# Reading side-chain replacements in a minibinder for a mannitol phosphotransferase IIA component

The starting design is a largely helical, 64-residue minibinder set against the mannitol-specific phosphotransferase enzyme IIA component from Mycoplasma. All structures and binding outcomes here come from computation, not measurement.

Target sequence: MIKNKESVFLIDKFNSKIEAIEFVGNKMVELGYVDKQYIDSMIERDKTASVAIGNYLAIPHGNSDGFKYIKNSGILVVKLKEALTWDDEKVNWIVALALEGDNQLEALQNLAIAFSEKSEVESMNKNLNTLDEIFDFFSNLESEQD

Starting design: MKLSAKEILRRLRRLRRLLKKNKKIRIPKKFIQFLEDLEKEYEERYEEEKKEEKRSGKSSSKKQ

Predicted complex (target, then binder):
Amino acid sequence: MIKNKESVFLIDKFNSKIEAIEFVGNKMVELGYVDKQYIDSMIERDKTASVAIGNYLAIPHGNSDGFKYIKNSGILVVKLKEALTWDDEKVNWIVALALEGDNQLEALQNLAIAFSEKSEVESMNKNLNTLDEIFDFFSNLESEQD
Amino acid sequence: MKLSAKEILRRLRRLRRLLKKNKKIRIPKKFIQFLEDLEKEYEERYEEEKKEEKRSGKSSSKKQ
Repeated sequence: MIKNKESVFLIDKFNSKIEAIEFVGNKMVELGYVDKQYIDSMIERDKTASVAIGNYLAIPHGNSDGFKYIKNSGILVVKLKEALTWDDEKVNWIVALALEGDNQLEALQNLAIAFSEKSEVESMNKNLNTLDEIFDFFSNLESEQD
Repeated sequence: MKLSAKEILRRLRRLRRLLKKNKKIRIPKKFIQFLEDLEKEYEERYEEEKKEEKRSGKSSSKKQ
């Protein structure tokens, strides 16, 4: 799922979902995934329906107008040490998407599975406490448990 | 590899269906809704791609 440690972040907290969206958006610009106008697209997308999907996960991404600002498909992962209240959900995991590739579609499948059980995500919250641990976990989500 | 909006939409729909059918995993309703919203975004992009193709290849597709 994640192939680059530079796409993984461990942050103490954000004060709002907007701060979180701006953080991940700016990092996606720095990594060459998107142009900066994608950040506004992600903010607009968040207004139409919540991207906080339960079990401590939010998946911010751009709206339909934002696809033109994607330069290279990419995924960013942020773990928050302190949960953020995001649209009445508590969020410790932010996975930001710039989706245009087959790899990112597999990532959605792996996220759905990994975040499907709240108790498993609570274990992730307790046990994944360094960038290396977070990176290793998300890198191995590509595994096809045949 | 870059995929067209049509191909991404097809794969998203397949993914959503597979996740809904999987009895071993309780996928949150909000995740299913998220996938449906994402499909809608790619439906809009697909329609834009079709319009651009028709404008560049032009005129006969507007005759009715």

The binder's first helix lays L12, L15 and L19 along the target helix bearing L105, L108, Q109 and A112. Its third helix places F31 and F34 against target I53 and I59, then runs past target H61, S64 and F67. Salt bridges border this mostly nonpolar center, including binder K2 with target E100 and binder R11 with target D102.

Each step makes replacements in the working design, the best binder so far, and is judged against it.

## Step 1: L15Y and Y42K

Binder L15 rests against target L108 and Q109, while Y42 touches target F67 and hydrogen-bonds to the backbone of target L99. The double replacement ranks far worse, and no reliable bound arrangement emerges. Tyrosine may crowd the space between the helices, or lysine may be a poor substitute for the ring at 42; the two effects cannot be separated.

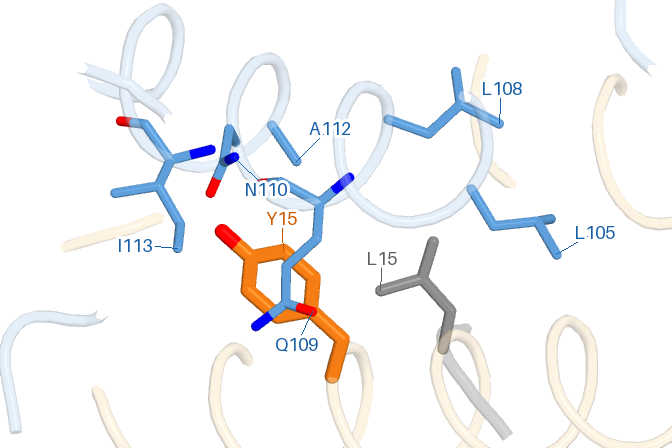
L15Y laid onto the earlier design's pose near target L108, Q109 and A112, with the old side chain gray, the new one orange and target residues blue. These views use one predicted model apiece and draw its polar contacts as dashes; the discussion ignores those that don't recur across predictions.

## Step 2: L38P

Binder L38, within the third helix, leans on target H61. Proline here is predicted to destabilize the complex severely, leaving the binder's placement uncertain. Proline lacks the amide hydrogen needed for helical hydrogen bonding, so it probably distorts a helix that carries much of the interface.

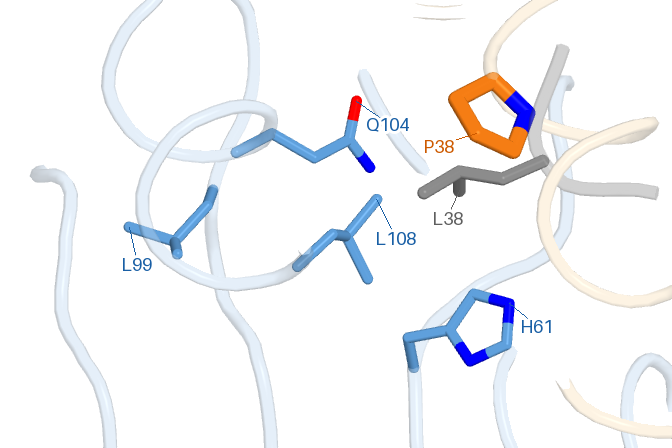
L38P beside target H61, L99, Q104 and L108.

## Step 3: K2R

Binder K2, in the opening loop, forms a salt bridge with target E100. Arginine ranks better and joins the working design. It keeps the bridge and adds a hydrogen bond to the backbone of target I70, while binder E41 gains one to the backbone of target S64. The broad guanidinium group likely helps by serving neighboring partners at once.

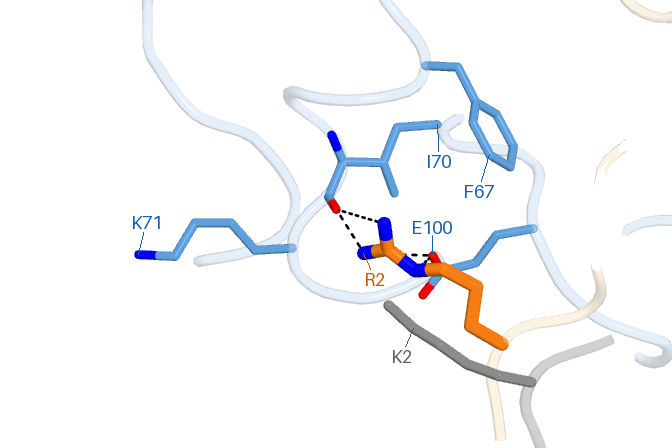
K2R near target F67, I70, K71 and E100.

## Step 4: P28W

Binder P28 sits in the loop before the third helix and touches target S116. With tryptophan the modelled interaction gets stronger, and the replacement is kept. W28 lies against target I53, N55, A112, F115 and S116 and hydrogen-bonds to the I53 backbone. Binder K24 also gains a salt bridge with target E117, though I27 and F31 give up some packing. The large indole appears to fill a recess beyond proline's reach.

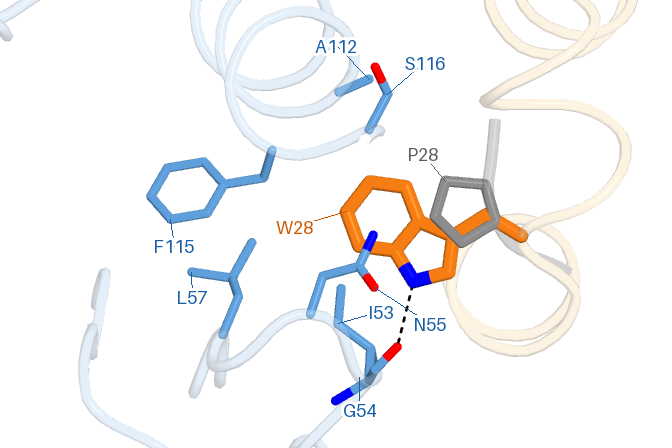
P28W among target I53, N55, A112, F115 and S116.

## Step 5: R11K

Binder R11, on the first helix, pairs with target D102 and touches target L105. Lysine ranks about the same, so arginine stays. Both interactions survive, suggesting that either long, positive side chain will serve.

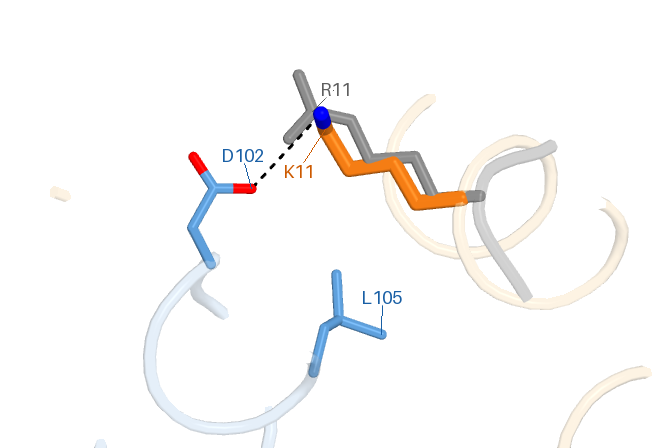
R11K beside target D102 and L105.

## Step 6: F34D

Binder F34 nestles against target I53, I59 and H61. Aspartate underperforms by a wide margin in silico, yielding no dependable pose. A short, charged side chain probably cannot cover this largely nonpolar patch, and stripping water from a carboxylate is costly.

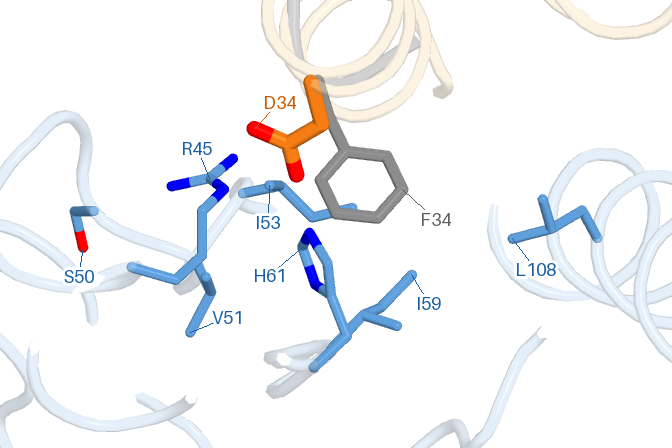
F34D laid onto the earlier design's pose near target V51, I53, I59 and H61.

## Step 7: K20E

Binder K20, on the first helix, has no lasting contact with the target. Reversing its charge leaves the modelled interaction essentially unchanged, and lysine stays. Glutamate finds no partner either, which likely explains the tolerance, although binder K30 loses its packing against target E89.

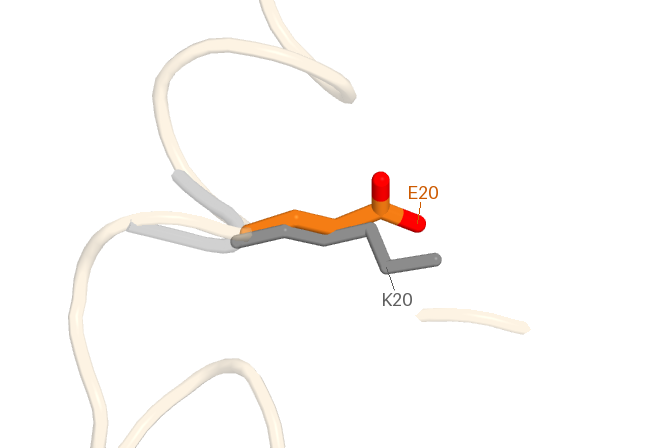
K20E, with no target residue close enough to be drawn.

## Step 8: W28F

Binder W28 spans target I53, N55, A112, F115 and S116, with a hydrogen bond to the I53 backbone. Phenylalanine ranks worse. It retains most of the packing and reaches target G54, but loses target A112 and the hydrogen bond. An aromatic ring alone seems to supply only part of what tryptophan offers.

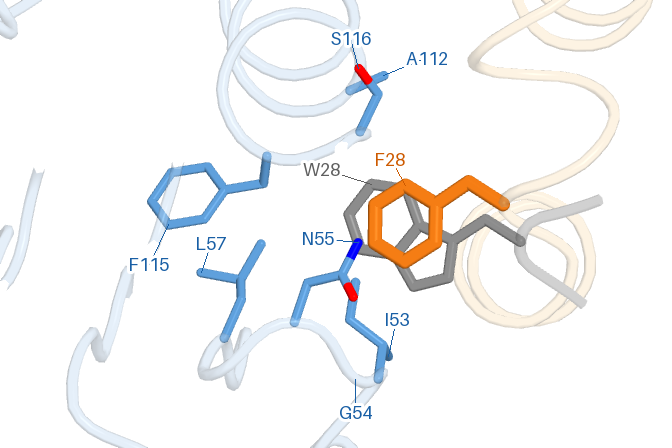
W28F among target I53, G54, N55, A112 and F115.

## Step 9: R11K and I32R

Binder R11 contacts target D102 and L105, whereas I32, on the third helix, makes no consistent target contact. Together the replacements rank far worse. K11 preserves its contacts and R32 gains none, while binder K24 parts from target E117. Since R11K alone is neutral in this same design, suspicion falls on I32R. The contacts hardly explain so large a drop; arginine may disturb the binder's own packing.

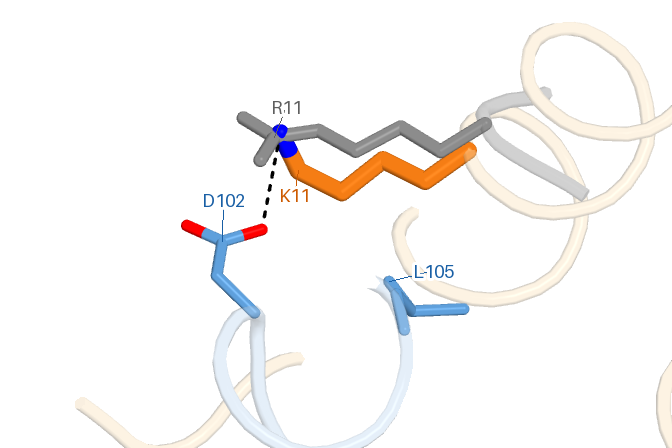
R11K with target D102 and L105.

## Step 10: L38A

In the working design, binder L38 now rests on target L99. The modelled interaction gets weaker with alanine. A38 holds no target contact, and hydrogen bonds from binder L3 to target E100 and from binder E41 to target H61 disappear. A methyl group probably leaves a gap that loosens the surrounding interface.

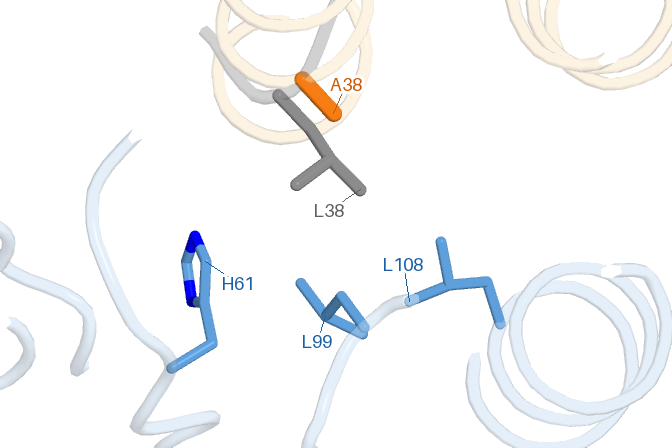
L38A near target H61, L99 and L108.

## Step 11: R45Q

Binder R45, on the third helix, lies against target F67. Glutamine performs comparably in silico and is not adopted. It still touches F67, so that contact apparently needs no positive charge.

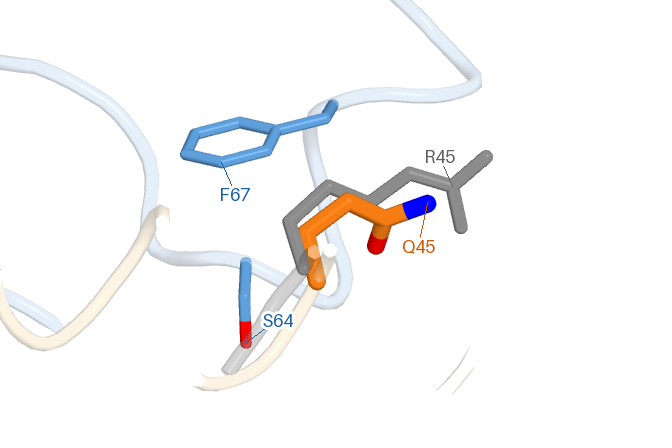
Binder R45Q beside target S64 and F67.

## Step 12: L38M and E48R

Binder L38 touches target L99, while E48, farther along the third helix, has no regular target partner. This pair outperforms the working design in silico, and both replacements are carried forward.

M38 fits against target H61, Q104 and L108. R48 hydrogen-bonds to target S64 and forms a salt bridge with target D65, although binder R2 and L3 lose hydrogen bonds to the target backbone. Flexible methionine may fit better than branched leucine, and a positive charge should suit D65. Neither replacement is tested alone, so neither can claim the gain.

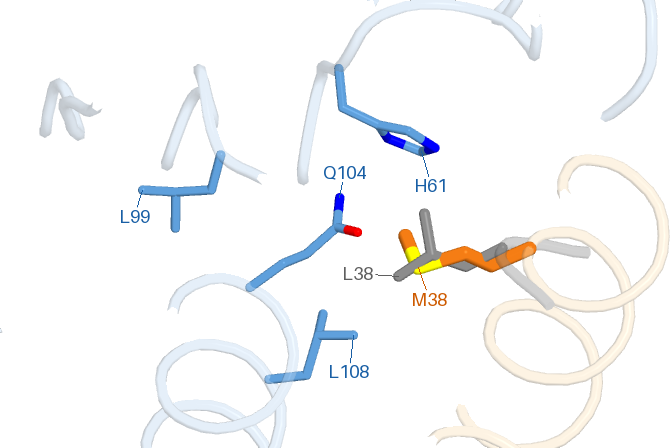
L38M among target H61, L99, Q104 and L108.

## Step 13: L15G and R45K

Binder L15 now meets target L105 and Q109; binder R45 touches target F67 and pairs with target E100. The combination is predicted to destabilize the complex. G15 only grazes Q109, and K45 touches target S64 and F67 without the salt bridge. Lost leucine packing, glycine's weak helix preference and the missing charge pair could each contribute.

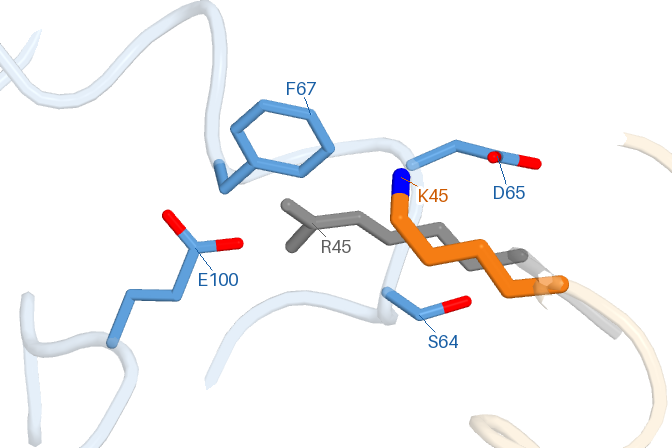
Binder R45K near target S64, D65, F67 and E100.

## Step 14: R11K

Binder R11 now engages the target through its salt bridge to D102 alone. Lysine makes no appreciable difference to the ranking, and arginine remains. K11 holds the bridge and touches target L105, again suggesting that the two positive residues are interchangeable here.

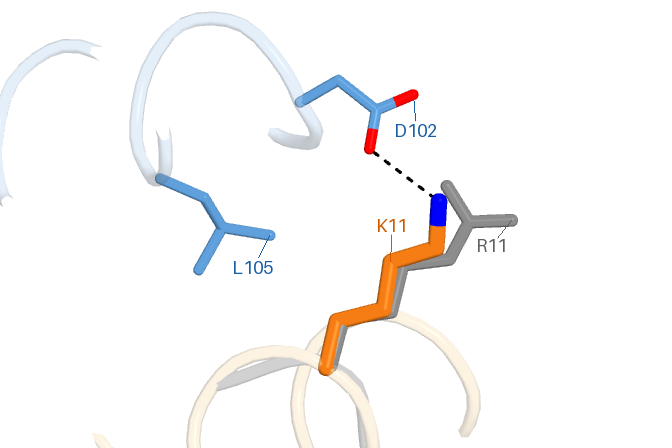
R11K next to target D102 and L105.

## Step 15: N22R and Y42W

Binder N22, in a loop, has no persistent target contact, and Y42 now hydrogen-bonds to target Q104. The variant ranks about level with the working design and is set aside. R22 reaches target I113, and W42 trades the hydrogen bond for packing against target S64 and F67. Binder M38 also loses touch with target H61, so gains and losses may cancel.

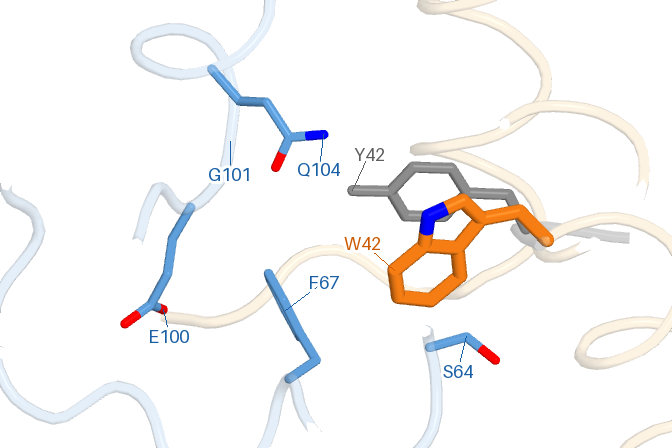
Y42W near target S64, F67 and Q104.

## Step 16: R2K and E44K

Binder R2 touches target F67 and pairs with target E100, while E44 just brushes target S64. The modelled interaction holds about steady, and neither replacement is kept. K2 has no sustained target contact, but K44 settles against S64. Either the change at 44 offsets the loss, or R2 matters less here than step 3 suggests.

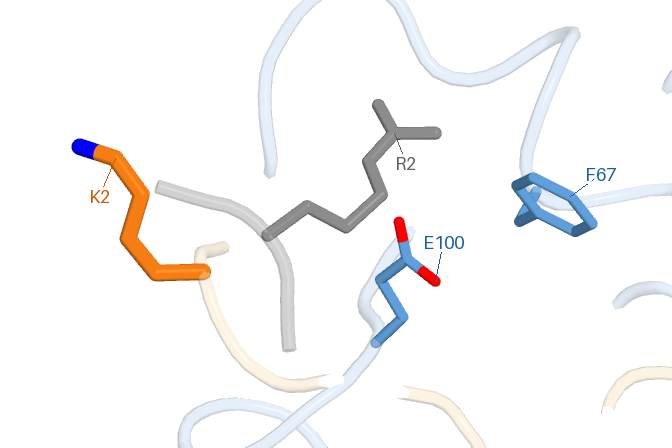
R2K beside target F67 and E100.

## Step 17: W28L

Binder W28 still sits among target I53, N55, A112, F115 and S116, bonded to the I53 backbone. With leucine the modelled interaction gets much weaker. L28 loses I53 and merely skims the others. Read alongside proline and phenylalanine, this suggests that the site rewards a large, flat side chain able to donate a hydrogen bond.

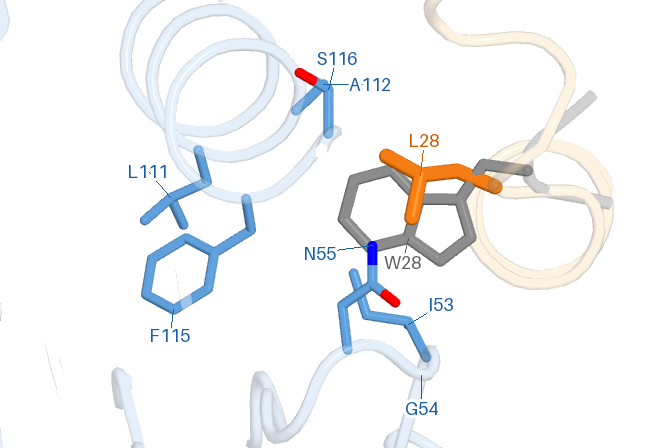
W28L among target I53, N55, A112, F115 and S116.

## Step 18: R2K and R45K

Binder R2 and R45 each touch target F67 and form a salt bridge with target E100. The double lysine variant underperforms in silico. K2 keeps E100 but loses F67, K45 does the reverse, and binder M38 slips away from target Q104. Arginine may span ring and carboxylate more readily, but earlier variants lose either arginine without a predicted penalty, so the cost may lie in the combination or in lysine at 45.

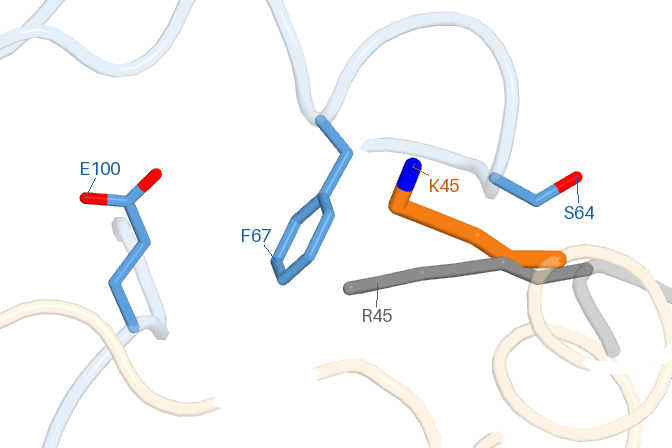
Binder R45K with target S64, F67 and E100.

## The resulting design

The best design is that of step 12, which carries K2R, P28W, L38M and E48R. It ranks far better than the start, and its interface is predicted with confidence.

Final design: MRLSAKEILRRLRRLRRLLKKNKKIRIWKKFIQFLEDMEKEYEERYEREKKEEKRSGKSSSKKQ

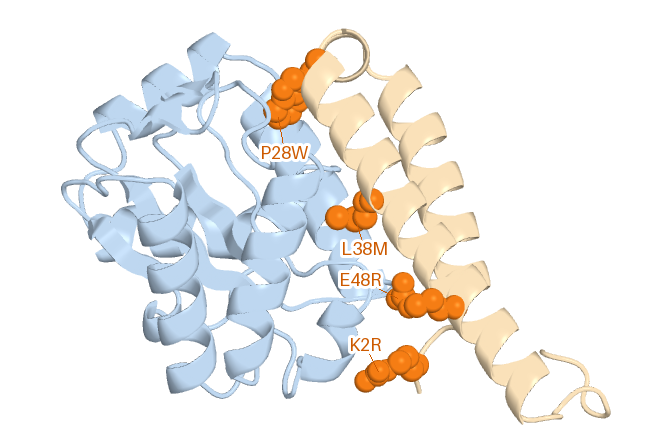
The whole final complex, with the target pale blue, the binder pale orange and side chains that differ from the start as orange spheres.

## What this target wants from a binder

The predictions most clearly favor tryptophan at binder position 28, filling the space between target I53 and F115 and bonding to the backbone. They also favor nonpolar bulk at the center: phenylalanine at 34, and leucine or methionine at 38. Leucine at 15 looks worth keeping, though it is only ever replaced alongside another residue.

At the edges, the favored design sets positive side chains against the target's acids: binder R2 and R45 at target E100, R11 at target D102, and R48 at target D65. Lysine serves equally at 11 and glutamine is tolerated at 45, while the support for R48 is shared with M38.

The predictions argue against proline or alanine at 38, aspartate at 34 and smaller side chains at 28. They probably also disfavor arginine at 32, even though that position makes no lasting contact with the target.